User: The target is a YafQ family toxin from a bacterial type II toxin-antitoxin system: MKYEVKFTNQFKKDLKLAKKQGRDIDRLYAVIEKLADDEPLEQKYRDHDLSGNYKGCRECHVEPDWLLVYEVMDDVLVLMLYRIGSHSTLF
The starting design is an 87-residue minibinder: SRYKRRIKRAGEEFLREFFGQEVRLVENPDGAETVDDLFIAYRYVFTLDGRDYRVALLALIDPRSRYAWLYLIEGDEVRLFLIRIPQ

Structure prediction before any mutation:
């Protein structure tokens, strides 16, 4: 594991909502594990940089309409998790 | 239970790799299992090289889950890792 993980209070709320909605949390955890190990994501995850208010963050598609917003802070070896949710919930 | 035992072993394996030496988790006599609407928390302690640590392993209430959160606590410092539970 290359990165320590941290997450925001909003991410915790997002995770509880995802569980209540019947999302497969292990699919999210599998992506987080890859990111924390500094493993490249497959193209299907459509991992890309965000702009505007999320400049410095990345977004990947755990599922087509289930998005993880995160930041890799290489200077402190931290994977920061900001949000997890559908496009309509997050944006 | 078998699930609790698998989670404990997963935590010990992670910590062995993290510290580069054997770690044996001891149930925290003051730390009971806690359950909320999302997680079961299992609490442990260990000592390594004269330093005392507390560990919390938070697993989803779903016993088929293959992951747990590991909180590693030394004094005021808390570090968080996502660990895999071997099937």
């Amino acid at each position: 594991m290359k990165y320590e993980v941290k997450f925001t209070n909003q991410f915790k709320k997002d995770l509880k909502l995802a569980k209540k909605q019947g999302r497969d949390i292990d699919r999210l955890y599998a992506v987080i594990e890859k990111l924390a190990d500094d493993e490249p994501l497959e193209q299907k995850y459509r991992d890309h940089d965000l702009s505007g208010n999320y400049k410095g963050c990345r977004e990947c598609h755990v599922e087509p309409d289930w998005l993880l917003v995160y930041e890799v802070m290489d200077d402190v070896l931290v994977l920061m998790l900001y949000r997890i949710g559908s496009h309509s919930t997050l944006f | 239970s078998r699930y609790k035992r698998r989670i404990k072993r997963a935590g010990e394996e992670f910590l062995r790799e993290f510290f580069g030496q054997e770690v044996r988790l001891v149930e925290n006599p003051d730390g009971a299992e806690t359950v909320d609407d999302l997680f079961i928390a299992y609490r442990y302690v260990f000592t390594l090289d004269g330093r005392d640590y507390r560990v919390a392993l938070l697993a989803l209430i779903d016993p088929r889950s293959r992951y747990a959160w590991l909180y590693l606590i030394e004094g005021d410092e808390v570090r968080l890792f996502l660990i895999r539970i071997p099937q």
Where do they meet?

Expert: All structures and binding outcomes here are computed, not measured. The binder's fifth strand pairs with a target strand through a backbone hydrogen bond from its Leu80 to target Val5. Binder Leu60, Tyr67, Trp69 and Leu82 cover a largely hydrophobic target patch that includes Val5, Phe7, Ile25, Tyr29 and Ile32. Around it lie the target's acidic Glu4, Asp26 and Glu33 and its basic Lys16 and Lys19.

User: What does the first trial, R79G, do to the binder?

Expert: It is predicted to bind far more weakly than the start. Arg79, on the binder's fifth strand, forms a salt bridge with target Glu4. Glycine removes that charge and tends to destabilize strands, either of which could explain why the variant has no reliable placement.

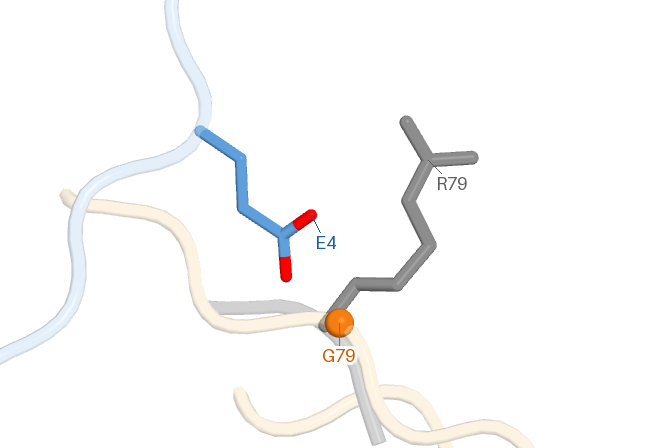
R79G beside target Glu4, with the old side chain gray, the new one orange and target residues blue. Each close-up shows one of several predicted models, with close polar atoms joined by dashes; the text follows the consensus of the predictions, so the two can differ.

User: What about L38A+R84L?

Expert: Predicted binding is much weaker, and the bound arrangement is uncertain. The binder gives up loop residue Leu38, which rests against target Leu15, Lys16 and Lys19, and fifth-strand Arg84, which pairs with target Glu33. Either loss may contribute.

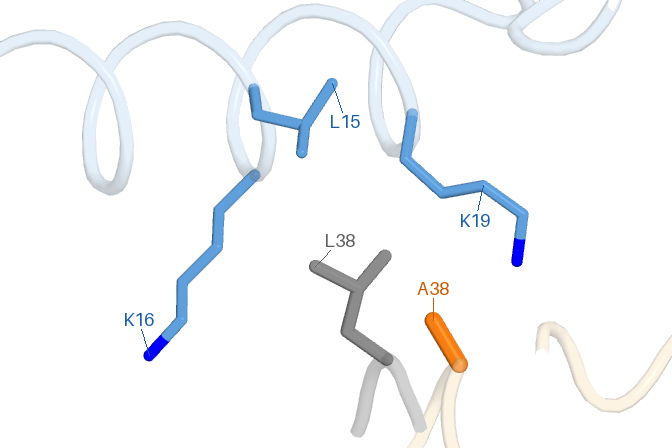
L38A laid onto the earlier design's pose, with target Leu15, Lys16 and Lys19.

User: And L60W+L82T?

Expert: This pair is also expected to bind far more weakly, with no dependable pose. Binder Leu60, on the third strand, meets target Ile25 and Tyr29, while binder Leu82 meets target Tyr29 and Ile32. Tryptophan may crowd this patch, or the smaller, polar threonine may cover it poorly.

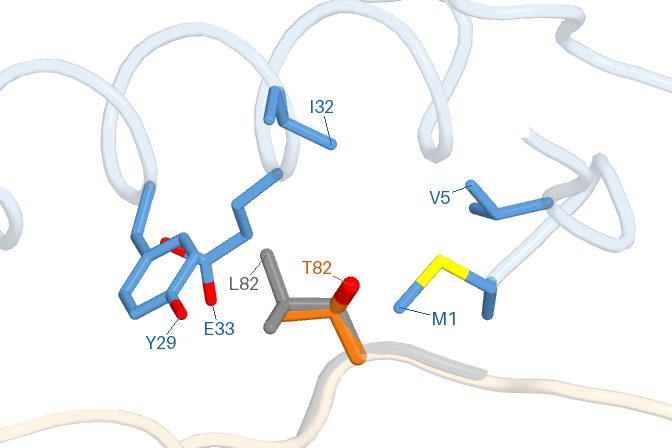
L82T laid onto the earlier design's pose, with target Tyr29, Ile32 and Glu33.

User: How does S65R+R66Y fare?

Expert: Much weaker binding is predicted. The binder's Ser65 and Arg66 hold a loop against target Asp26 through hydrogen bonds and a salt bridge. Replacing them plausibly disrupts that grip, though the new contacts are too uncertain to describe.

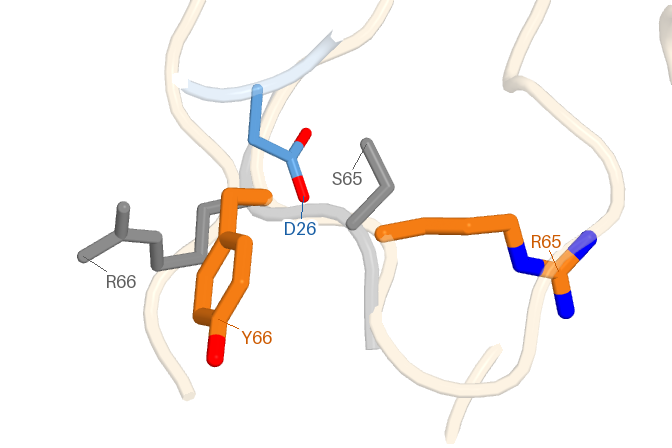
S65R+R66Y near target Asp26.

User: What happens with L60I+R79K?

Expert: It is predicted to bind about as tightly as the start, which remains the running best. Binder Ile60 keeps target Ile25 and Tyr29 and adds Lys19, while binder Lys79 preserves the salt bridge to target Glu4. Similar chemistry seems to serve at both positions.

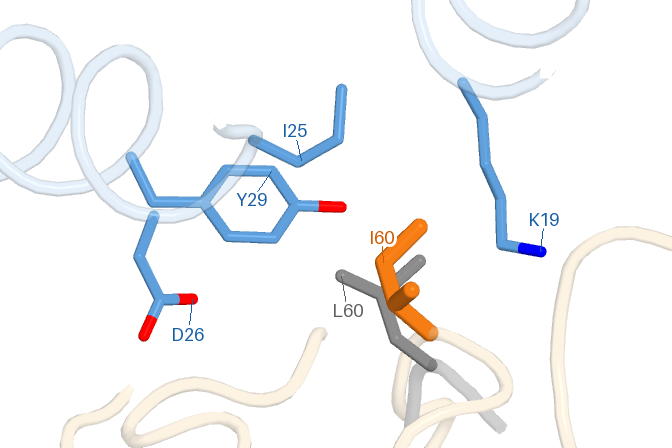
L60I among target Lys19, Ile25, Asp26 and Tyr29.

User: What does D37E do?

Expert: The variant is predicted to bind more weakly. Binder Asp37, in a loop, only grazes target Lys16, whereas the longer glutamate forms a salt bridge with target Lys20. Binder Leu82 also gains target Glu33, but binder Leu38 loses target Leu15 and binder Phe81 loses target Glu4, which may outweigh the gains.

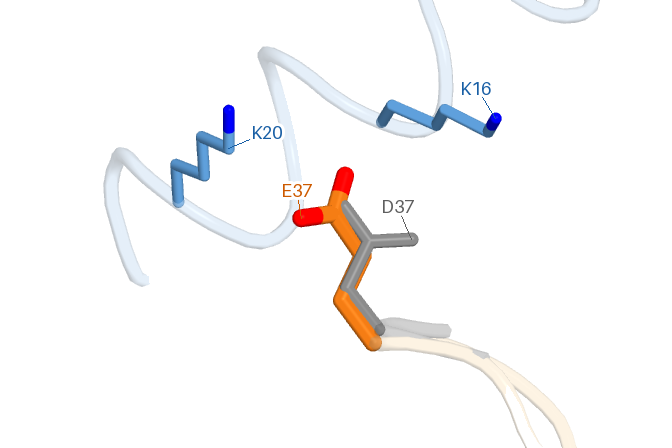
D37E with target Lys16 and Lys20.

User: And I7V+A56S?

Expert: Modelled binding weakens. These positions, in the binder's first helix and third strand, make no lasting target contact before or after. Binder Leu38 again loses target Leu15 and binder Leu82 gains target Glu33, but the contacts offer no direct explanation.

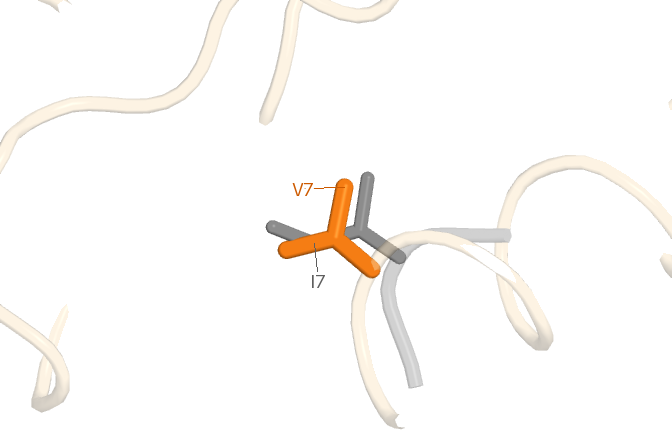
I7V, with no target residue close enough to draw.

User: How about L38P?

Expert: It is predicted to bind more tightly and becomes the running best. Proline keeps target Lys16 and Lys19 but releases Leu15, and neighboring binder Phe39 now settles against target Leu15 and Lys16. Binder Leu60 trades target Tyr29 for Lys19, and binder Phe81 leaves target Glu4. Proline's restricted backbone may shape the loop so that Phe39 can engage.

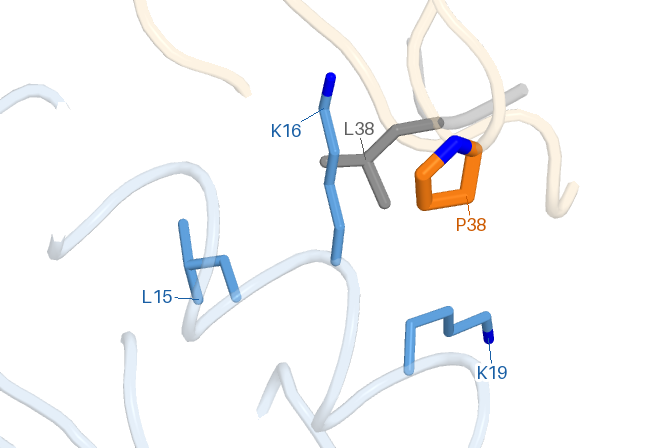
L38P beside target Leu15, Lys16 and Lys19.

User: What does E13R+F81W do on that background?

Expert: Predicted binding tightens, so both replacements carry forward. On the binder's fifth strand, Phe81 only brushes target Met1, while the larger tryptophan lies against it. Binder position 13, in the first helix, has no consistent target contact either way. The added packing is a plausible cause, but neither replacement is tested alone.

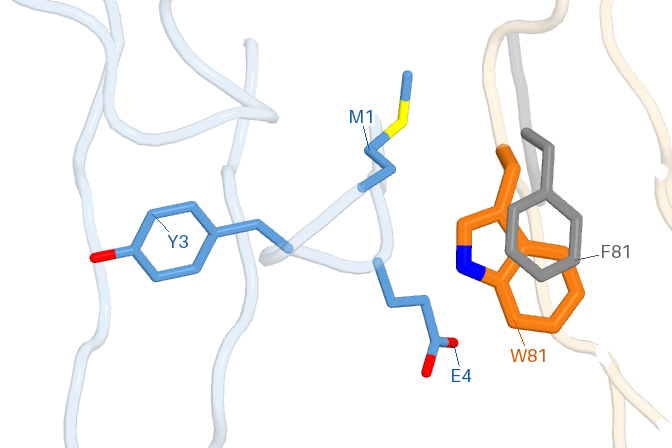
F81W with target Met1, Tyr3 and Glu4.

User: What about R66H+L80H?

Expert: It is expected to bind far more weakly than the running best. Binder His66 keeps the backbone hydrogen bond to target Asp26 and adds further contact there. Binder His80 still pairs with target Val5, but exchanges packing against target Val5 and Phe7 for Lys6 and a backbone hydrogen bond to Glu4. A bulky polar ring may suit this strand poorly, though the two effects cannot be separated.

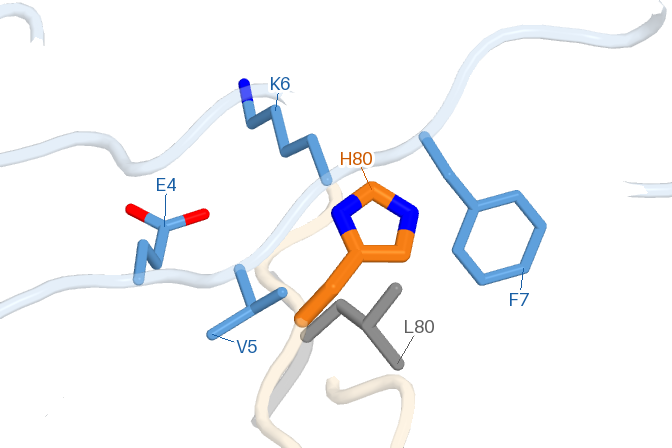
L80H along target Glu4, Val5, Lys6 and Phe7.

User: And L60F+R84L?

Expert: The prediction is much weaker binding. Binder Leu60 touches target Ile25, and phenylalanine extends that to Lys19 and Tyr29. Binder Leu84, however, loses arginine's salt bridge to target Glu33, and binder Tyr67 slips off target Ala30. Both trials containing R84L fare badly, suggesting that the bridge matters, although neither isolates it.

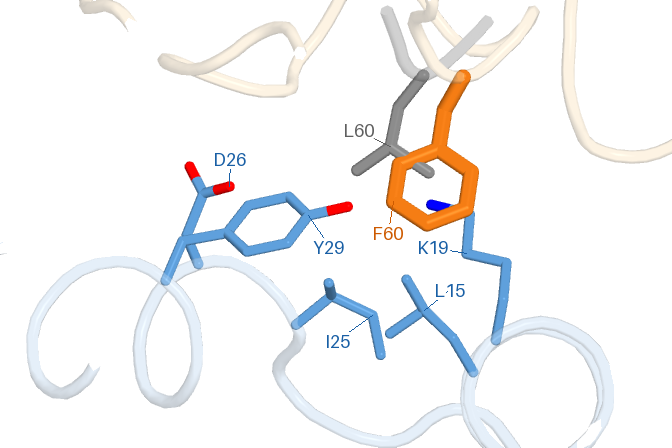
L60F among target Leu15, Lys19, Ile25, Asp26 and Tyr29.

User: How does R66K+L82Q compare?

Expert: It is predicted to bind far more weakly and cannot be placed with confidence. Binder Arg66 holds target Asp26 through a backbone hydrogen bond, which lysine could in principle keep. The likelier culprit is polar glutamine where binder Leu82 covers target Tyr29, Ile32 and Glu33.

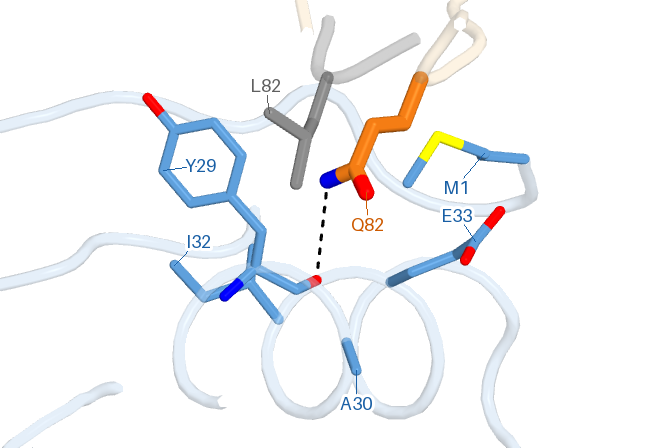
L82Q near target Tyr29, Ile32 and Glu33.

User: What does D37E do in the current running best?

Expert: Predicted binding is essentially unchanged, and the replacement is not kept. Like aspartate, glutamate merely skims target Lys16, with no bridge to Lys20 this time, while binder Tyr67 loses target Asp26. A replacement's effect evidently can depend on its background.

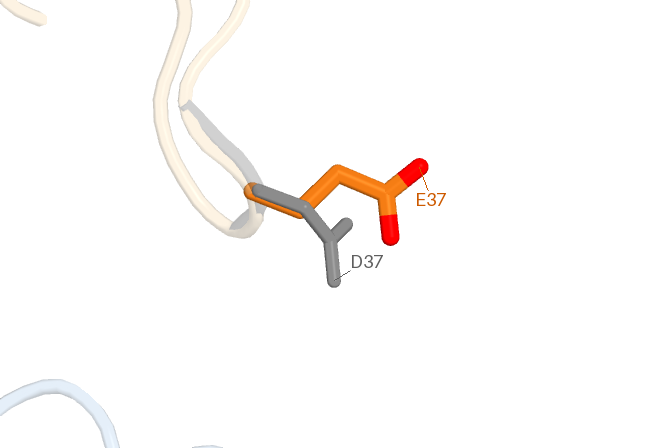
D37E, with no target residue near enough to show.

User: What happens with V78E+L80T?

Expert: This pair is predicted to bind more tightly and joins the running best. On the binder's fifth strand, Val78 hardly reaches target Glu4, whereas Glu78 makes a backbone hydrogen bond to target Lys6. Binder Thr80 keeps the pairing and packing with target Val5 but loses Phe7. Binder Phe39 and Trp81 gain target Lys12 and Glu4, respectively. Threonine's preference for strands and an acid near a lysine could both help.

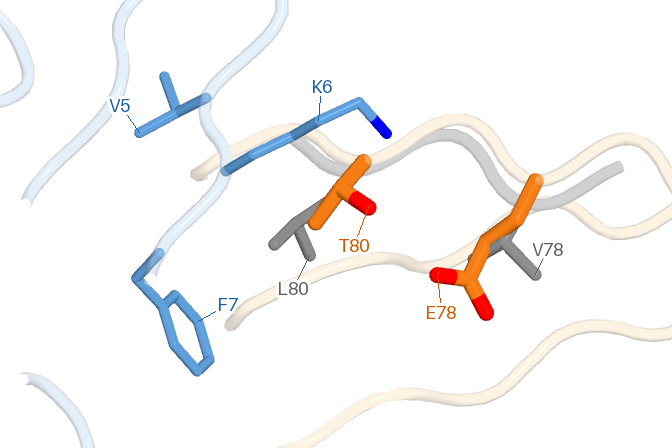
V78E+L80T beside target Val5, Lys6 and Phe7.

User: How about Y71K+L82D?

Expert: Far weaker binding is predicted, with no trustworthy pose. Binder Tyr71, on the fourth strand, has only glancing contact with target Phe7, while binder Leu82 sits against target Tyr29 and Ile32. Burying aspartate there is probably costly, in line with the other polar replacements of Leu82, though each comes with a second change.

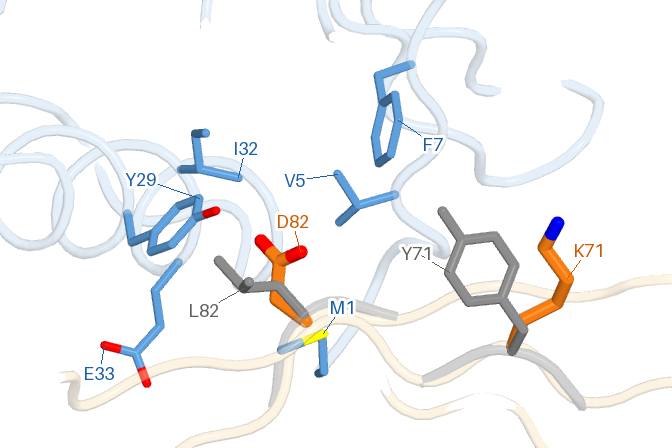
Y71K+L82D laid onto the earlier design's pose, with target Phe7, Tyr29 and Ile32.

User: And R66Q+Y67Q?

Expert: The variant is expected to bind much more weakly. Tyr67, on the binder's fourth strand, spans target Tyr29, Ala30 and Glu33 and hydrogen-bonds to that glutamate, but glutamine retains only Tyr29. Binder positions 65 and 66 also lose their hydrogen bonds to target Asp26. Losing both the aromatic cover and the loop's grip probably accounts for the drop.

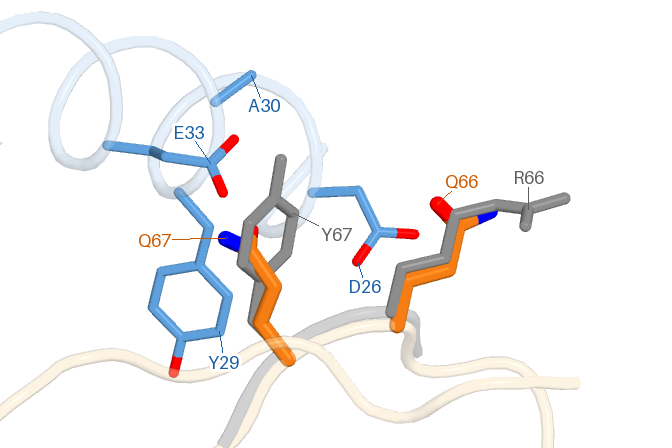
R66Q+Y67Q with target Asp26, Tyr29, Ala30 and Glu33.

User: Which design is best overall?

Expert: The one carrying E13R+L38P+V78E+L80T+F81W, which is predicted to bind far more tightly than the start, with a confidently modelled interface: SRYKRRIKRAGERFLREFFGQEVRLVENPDGAETVDDPFIAYRYVFTLDGRDYRVALLALIDPRSRYAWLYLIEGDEERTWLIRIPQ

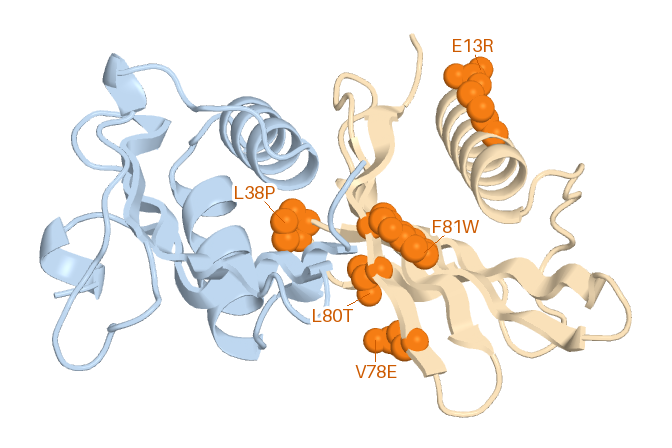
The final complex, with the target pale blue, the binder pale orange and side chains that differ from the start as orange spheres.

User: What does this target want from a binder?

Expert: The predictions favor a strand paired with target Val5, beside hydrophobic cover for the patch around target Tyr29. On the binder, that means leucine or isoleucine at 60, aromatic Tyr67, nonpolar Leu82 and Trp69, which is never varied. Along the pairing strand they favor Glu78 with Thr80, and a large aromatic at 81, seen only together with Arg13.

At the rim they favor complementary partners: a positive side chain at binder 79 for target Glu4, binder Arg84 for target Glu33, and hydrogen bonds from binder Ser65 and Arg66 to target Asp26. Binder Pro38 and Phe39 lie against the target's lysine-rich helix, where binder Asp36 pairs with target Lys12 and Lys16, and binder Asp62 with target Lys19.

They disfavor glycine at binder 79 and show no benefit from lengthening Asp37. On the evidence of paired replacements, they also argue against polar residues at 82, histidine at 80, leucine at 84, and giving up the Tyr67 ring or the neighboring loop's hydrogen bonds.